Target, a catechol 2,3-dioxygenase-like enzyme of the lactoylglutathione lyase family: MDTASVRYFVHDVDSSVGFYTGHLGFEVAFRAAGGFAVLSRGPLRLLLSATGGSGGATRPAADGRRPGPGGWNRIQISVDDLDGVVDELRSAGADFRNEIVVGNGGRQILLDDPSGNPVELFEPAAR

Starting design, a 63-residue minibinder: SFLDKINRIMSEKDFRNMISILAGGDPVLAKRVFDRIEQVGVKDDDEIHDVYLKVEKIAKELQ

Co-folded model of the target and the binder:
């Protein structure tokens, strides 16, 4: 089974692994010393790459921009009890970009990982 | 010199573990994958994630 992967740049791979596995239900598929891990959650494959390298995916763009965390494009994780998950994450010291937003398809909130990458927590409407 | 290049990128232990995982724990496939990535080689500026993607592609092609 071939699936697409999402790559997030992170400041510290080990602490990021702890965040995703400890709070968001990811499992470690592969981890290497020195700045790379592959996590999985169901069919989602998340690549965690350390920032600050000089080659490969960390090489600056032709215009000088450096790869890094941030932005608004994000993975979305469905949860059954958004209020409960948010309460647990706030108690653990996680940062959120907003408050819970109610929409036609359900409720959502935007979480930052330890490097400032966005993760959307989404609670689908019942039924 | 291939392993010398790998060691500049990642530990040999992590590299062999990477191959084992991507070969699904099949030692015959792992050997074939190792031989192929050694033949293909790695670039001086490859990082661990570049090696991972190369090994993954090779394992997929050989299975």

The site lay mainly on the target's strands, where F30, F36, V38 and L47 offered a hydrophobic surface alongside R7 and R45. It also included target loop residue A33 and helical G56 and A57. All structures were computed, and every effect on binding is an estimate that has not been tested experimentally.

In the starting design, binder helix 2 set D14 against target A32 and A33, and M18 against target F30. Binder helix 4 laid I48, H49 and Y52 around target F36 and paired E56 with target R45. From the preceding loop, binder D45 formed a salt bridge with target R59, and binder E47 met target G55, G56 and T58. Each trial was built on and compared with the best design so far, called the reference.

Trial 1 introduced D4R in binder helix 1, and the predicted verdict was an equivalent binder. Neither side chain made steady contact with the target, which probably explains why reversing the charge mattered so little. Elsewhere, binder K60 came near the like-charged target R45. The starting design remained the reference.

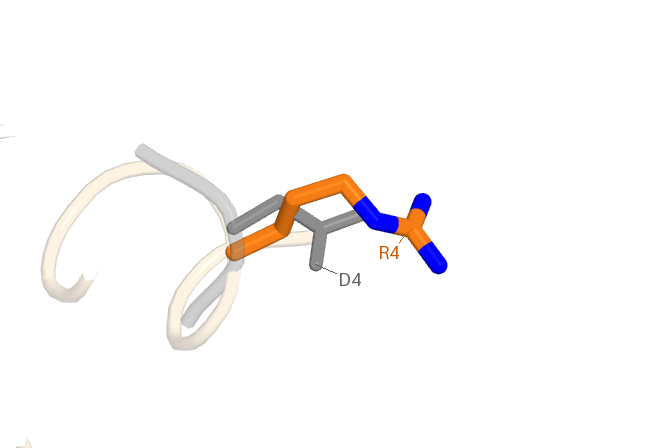
D4R, with the old side chain in gray and the new in orange; target residues, blue in other close-ups, are too distant to be drawn. Throughout, dashed lines are the polar contacts of just the one model drawn; the text goes by what most predictions agree on, which may be fewer bonds.

Trial 2 tested K60L in helix 4; relative to the reference, modeled binding was essentially unchanged. The lysine had only grazed target D2, and the leucine found no lasting partner. Binder E47 gained a hydrogen bond to the backbone of target S54 without evident benefit, and the swap was not kept.

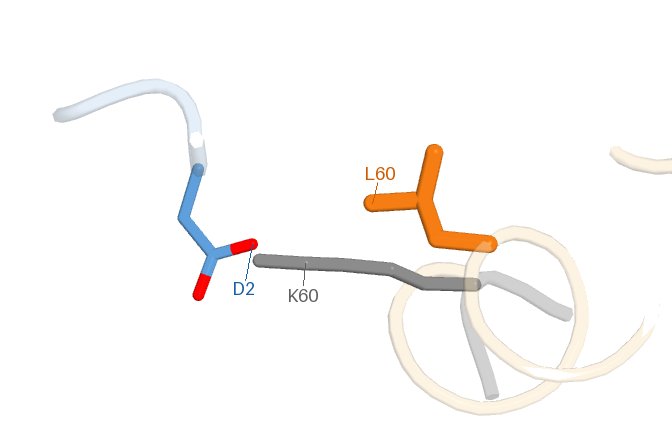
K60L, shown with target D2.

Trial 3 gave reason to expect that D14L makes binding weaker. The aspartate in helix 2 had rested on target A32 and hydrogen-bonded to the backbone of target A33, whereas the variant could not be placed reliably. A leucine side chain cannot form that bond, a plausible cause of the loss.

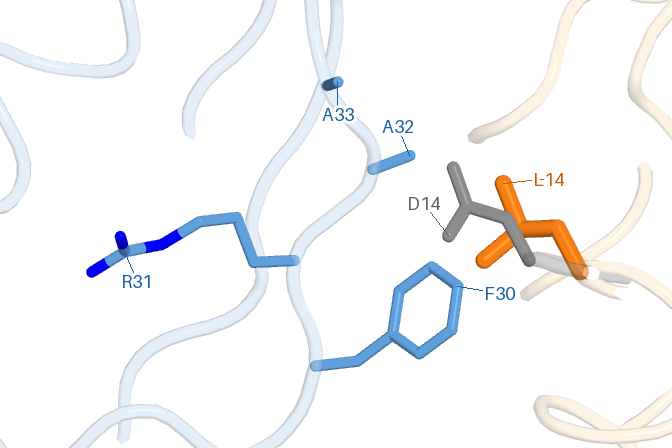
D14L beside target F30, R31, A32 and A33.

In trial 4, I48V was predicted to preserve affinity. The isoleucine in helix 4 had touched target A32 and F36; valine, one carbon smaller, reached only F36, and binder K60 again approached target R45. The contact with A32 thus appeared dispensable, but the swap offered no advantage and was dropped.

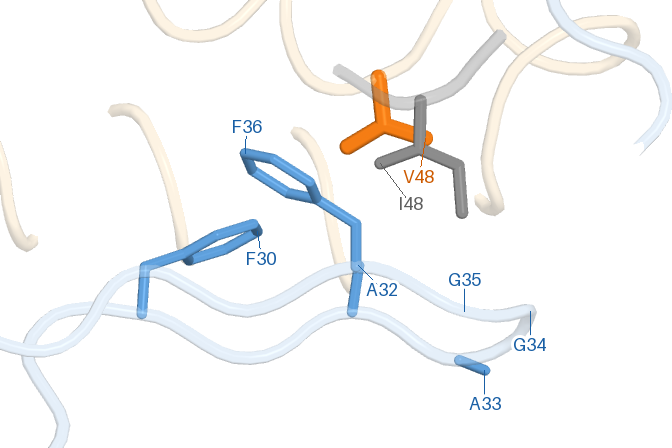
I48V with target F30 and the stretch from A32 to F36.

For H49W, in trial 5, the predicted outcome was a large gain of affinity. The histidine in helix 4 had lain against target R7, F36, G56 and A57, with hydrogen bonds to R7 and the A57 backbone. Tryptophan kept F36 and exchanged the rest for target V38, R45 and L47. Its broad indole ring probably covered the hydrophobic strand surface well enough to outweigh the lost hydrogen bonds. Binder M10 also settled onto target F30, while binder I48 left target A32. This variant became the reference.

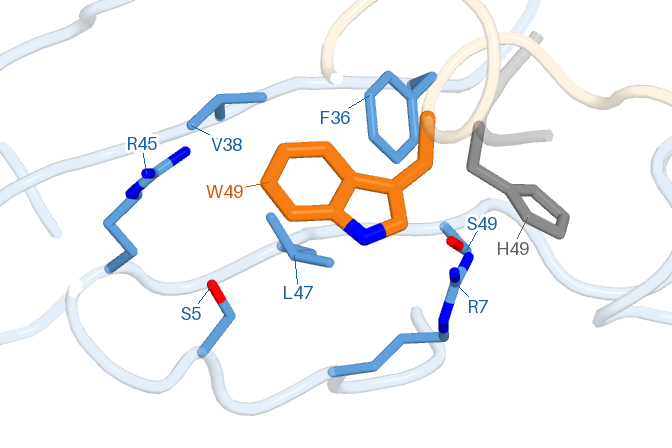
H49W among target residues including R7, F36, V38, R45 and L47.

With E56D, in trial 6, the modeled interface was likely worse than that of the reference. The glutamate had formed a salt bridge with target R45 despite lying near the like-charged target D2. Aspartate held no steady contact, suggesting that the same charge on a shorter side chain could not span the gap.

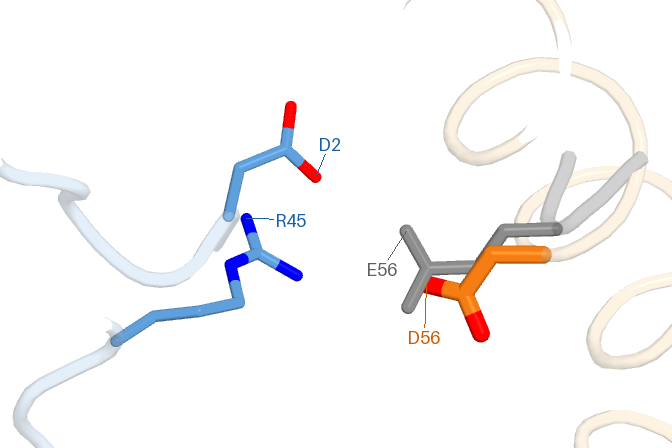
E56D, shown with target D2 and R45.

Trial 7 introduced D45R in the binder's loop, and the predicted verdict was an improved binder. The aspartate no longer held its original salt bridge with target R59, and the arginine made no steady contact either. The only new feature was binder K60 lying near target R45, so the contacts did not explain the gain. D45R was carried forward, making H49W+D45R the reference.

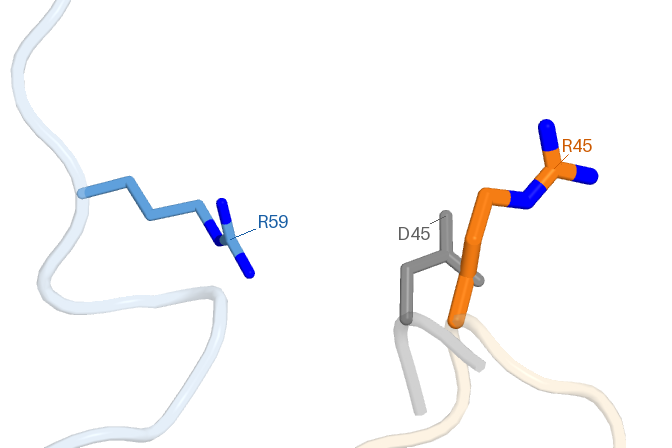
Binder swap D45R, shown with target R59.

Trial 8 tested I21R in helix 2; relative to the reference, predicted binding deteriorated sharply. The isoleucine had only brushed target A29 and F30, whereas arginine hydrogen-bonded to the backbone of target V28. Meanwhile binder E47 traded the salt bridge it made with target R7 in the reference for a hydrogen bond to the backbone of target G56. That trade, or the cost of placing a charge beside a hydrophobic surface, may have outweighed the new bonds.

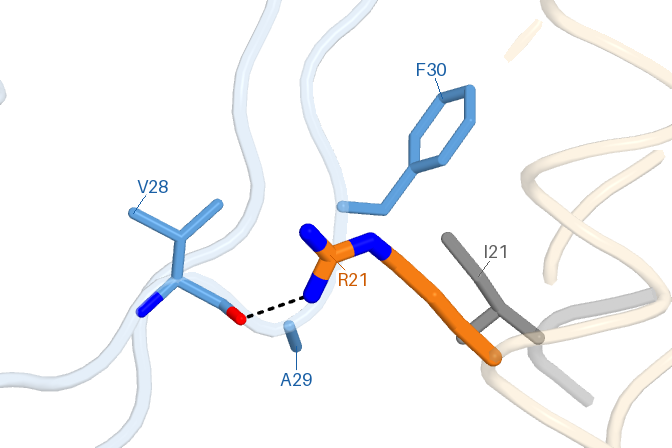
I21R beside target V28, A29 and F30.

Trial 9 gave reason to expect that Y52V makes binding much weaker. The tyrosine in helix 4 had lain across target F30 and V38, and with valine no dependable binding mode emerged. The small branched side chain was probably unable to fill the space of the aromatic ring.

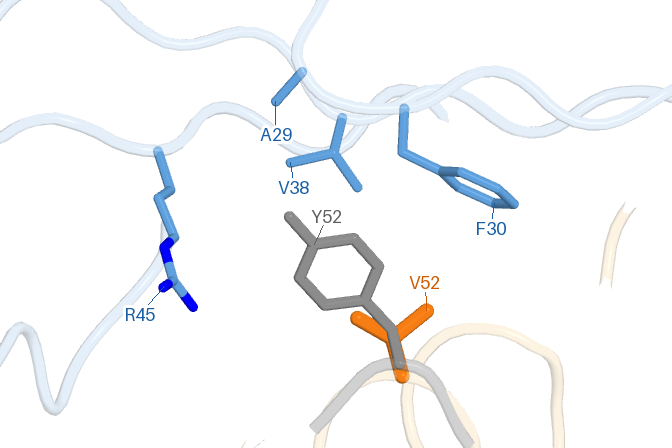
Y52V with target A29, F30, V38 and R45.

In trial 10, E56N was predicted to lower affinity greatly. The glutamate had paired with target R45, while the variant's position on the target was uncertain. Asparagine is both shorter and neutral, so it presumably lacked the reach and the charge for that pairing.

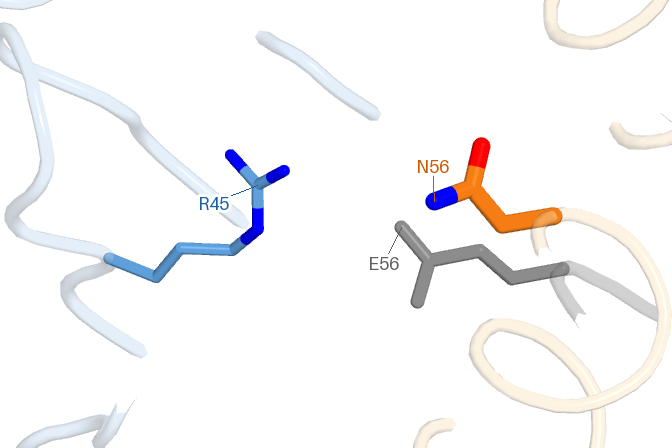
E56N, shown with target R45.

For M18R, in trial 11, the predicted outcome was a large loss of affinity. The methionine in helix 2 had leaned on target F30, and the variant had no well-defined placement. A flexible nonpolar side chain suits a phenyl ring, whereas arginine's charge was probably costly to bury there.

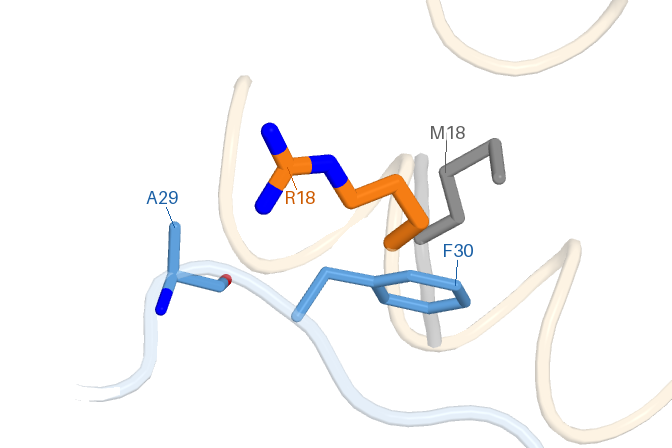
M18R laid onto the earlier design's pose, with target A29 and F30.

With E56R, in trial 12, the modeled interface was likely far worse than that of the reference. Arginine formed a salt bridge with target D2, but put a positive charge next to target R45, the glutamate's former partner. Binder W49 also lost contact with target R45, and binder Y52 with target V38. The new ion pair apparently could not compensate for the lost one and the disturbed packing along helix 4.

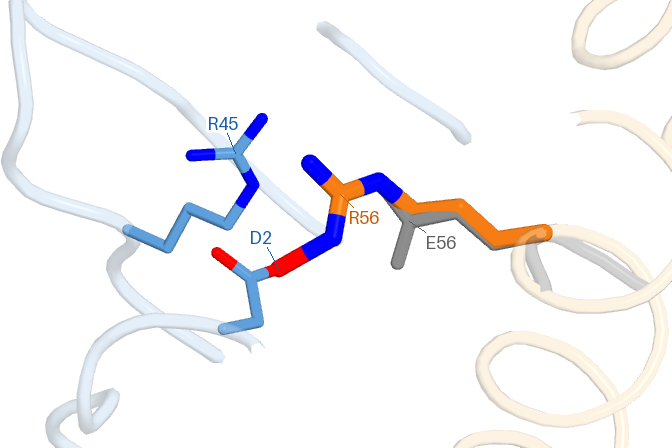
E56R, shown with target D2 and R45.

Trial 13 introduced E47D in the binder's loop, and the predicted verdict was an impaired binder. The salt bridge to target R7 gave way to contact with target G55 and a hydrogen bond to the backbone of target G56. The charge was conserved, so the shorter reach was the likely problem.

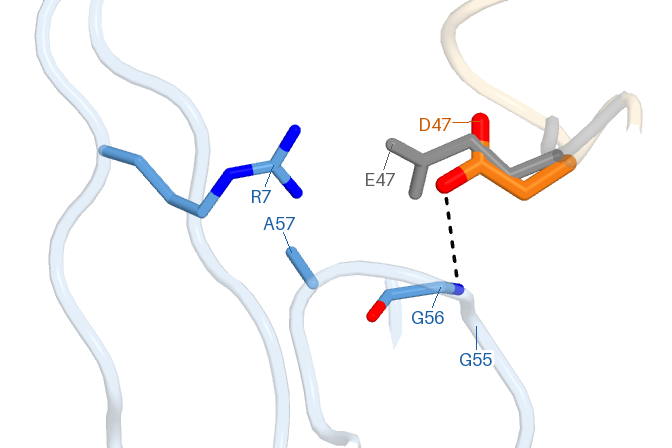
E47D with target R7, G55, G56 and A57.

Trial 14 tested E47Q; relative to the reference, computed binding deteriorated. Instead of pairing with target R7, glutamine lay against target G56 and A57 and hydrogen-bonded to the A57 backbone. Together with E47D, this suggested that the position needed both the length and the charge of glutamate, and that backbone bonds were a poor substitute.

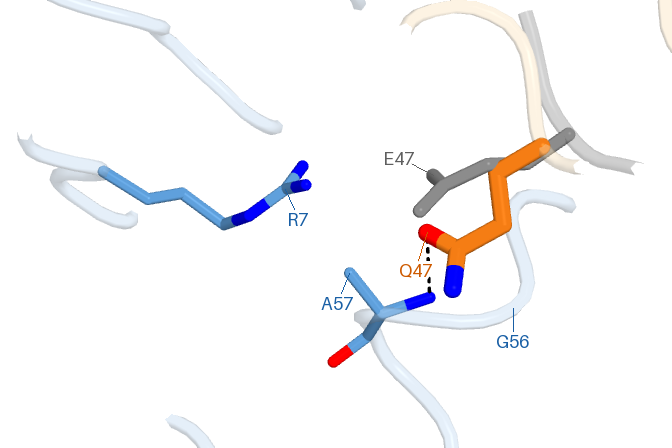
E47Q with target R7, G56 and A57.

Trial 15 gave reason to expect that M18D makes binding much weaker. Without the methionine that had covered target F30, the binder could not be positioned with confidence. Since charges of both signs fared badly here, the loss of nonpolar packing was a plausible common cause.

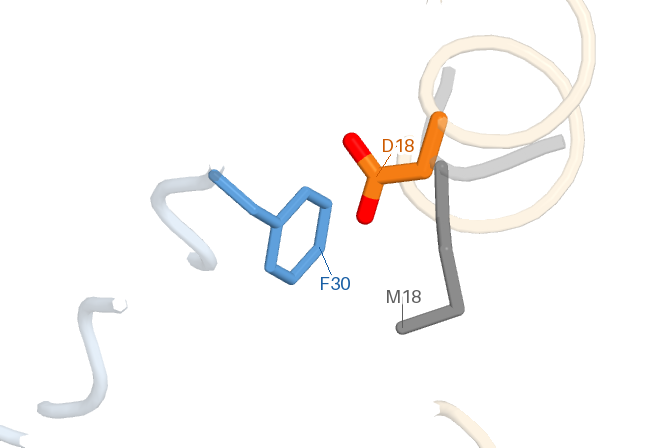
M18D laid onto the earlier design's pose, with target F30.

In trial 16, E56Y was predicted to lower affinity substantially. Tyrosine gave up the salt bridge to target R45 and found no stable contact in return. Binder K60 no longer lay near that arginine, but this did not rescue the variant. Of the replacements for E56, aspartate had cost least, consistent with a preference for negative charge.

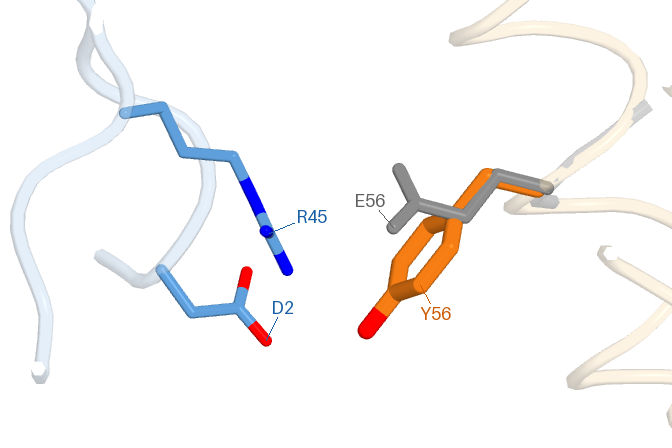
E56Y, shown with target D2 and R45.

For D14P, in trial 17, the predicted outcome was a large loss of affinity. The aspartate had engaged target A32 and A33, and the variant yielded no trustworthy complex. Like leucine, proline cannot supply the side-chain hydrogen bond. It also restricts the backbone and may have distorted helix 2, which could account for the greater penalty.

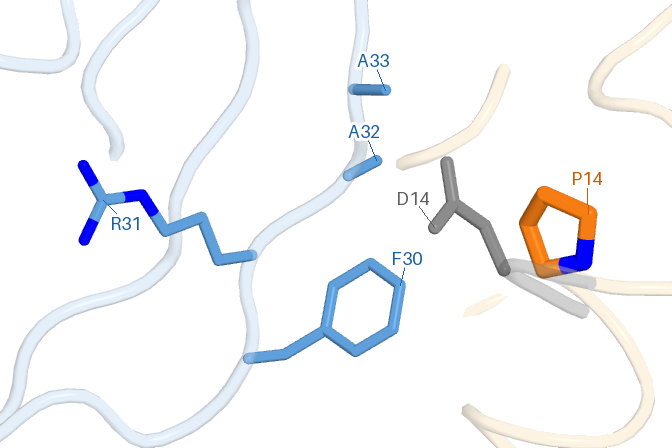
D14P beside target F30, R31, A32 and A33.

With R32K in binder helix 3, in trial 18, the modeled interface was likely equal to that of the reference. Neither residue engaged the target steadily, and the positive charge was retained. The reference stayed as it was.

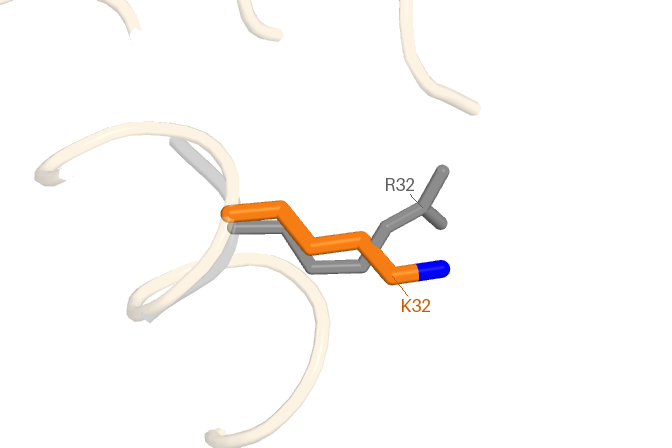
R32K, with no target residue near enough to be drawn.

Trial 19 introduced I48Q, and the predicted verdict was an impaired binder. Glutamine still touched target F36, as isoleucine had, but binder M10 lost its contact with target F30. Valine had been tolerated here in the starting design, which suggested that nonpolar character mattered more than exact size.

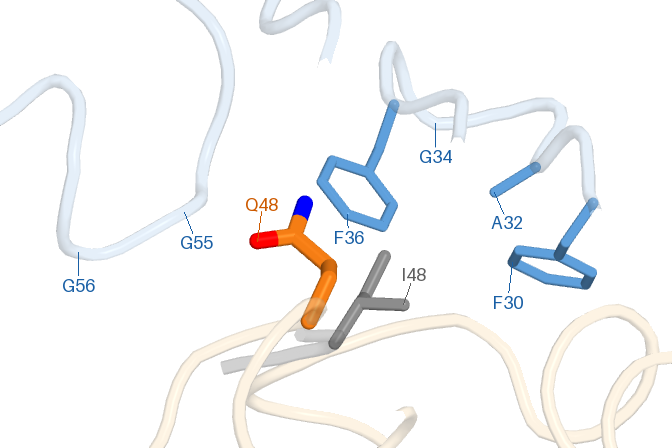
I48Q with target F30, A32, G34, F36, G55 and G56.

The best design overall was H49W+D45R, which had a confidently modeled interface and was predicted to bind far better than the starting design.

Final sequence: SFLDKINRIMSEKDFRNMISILAGGDPVLAKRVFDRIEQVGVKDRDEIWDVYLKVEKIAKELQ

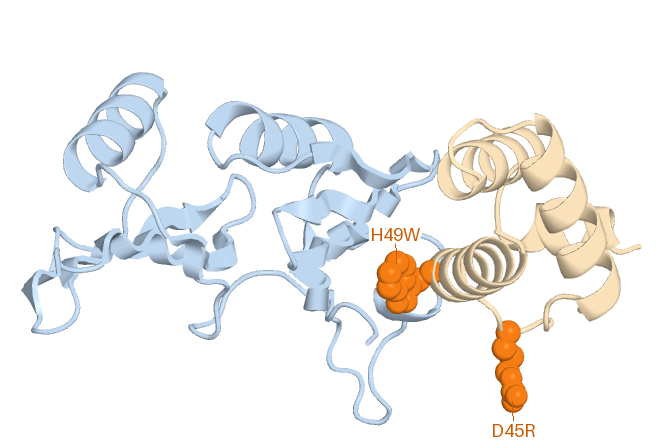
The final complex, with the target in pale blue, the binder in pale orange and the side chains introduced by H49W+D45R as orange spheres.

Against this target, the predictions favored a nonpolar center flanked by specific polar contacts. At the center, they favored tryptophan at binder position 49 over target F36, V38, R45 and L47, and the aromatic Y52 over target F30 and V38. These were supported by nonpolar binder residues, M18 and M10 on target F30 and I48 on target F36, although M10 itself was never varied. At the edges, the predictions favored full-length glutamates at binder positions 47 and 56, paired with target R7 and R45 respectively, and aspartate at position 14 for the backbone of target A33. Arginine at binder position 45 was also favored, for no reason visible in the contacts, while the swaps tried at positions 4, 32 and 60 made little difference.

The predictions disfavored a charge at binder position 18, arginine at 21, glutamine at 48, a small side chain at 52, leucine or proline at 14, shortening or neutralizing either glutamate, and reversing the charge at 56. In these models, new hydrogen bonds to the target's backbone did not make up for a lost salt bridge.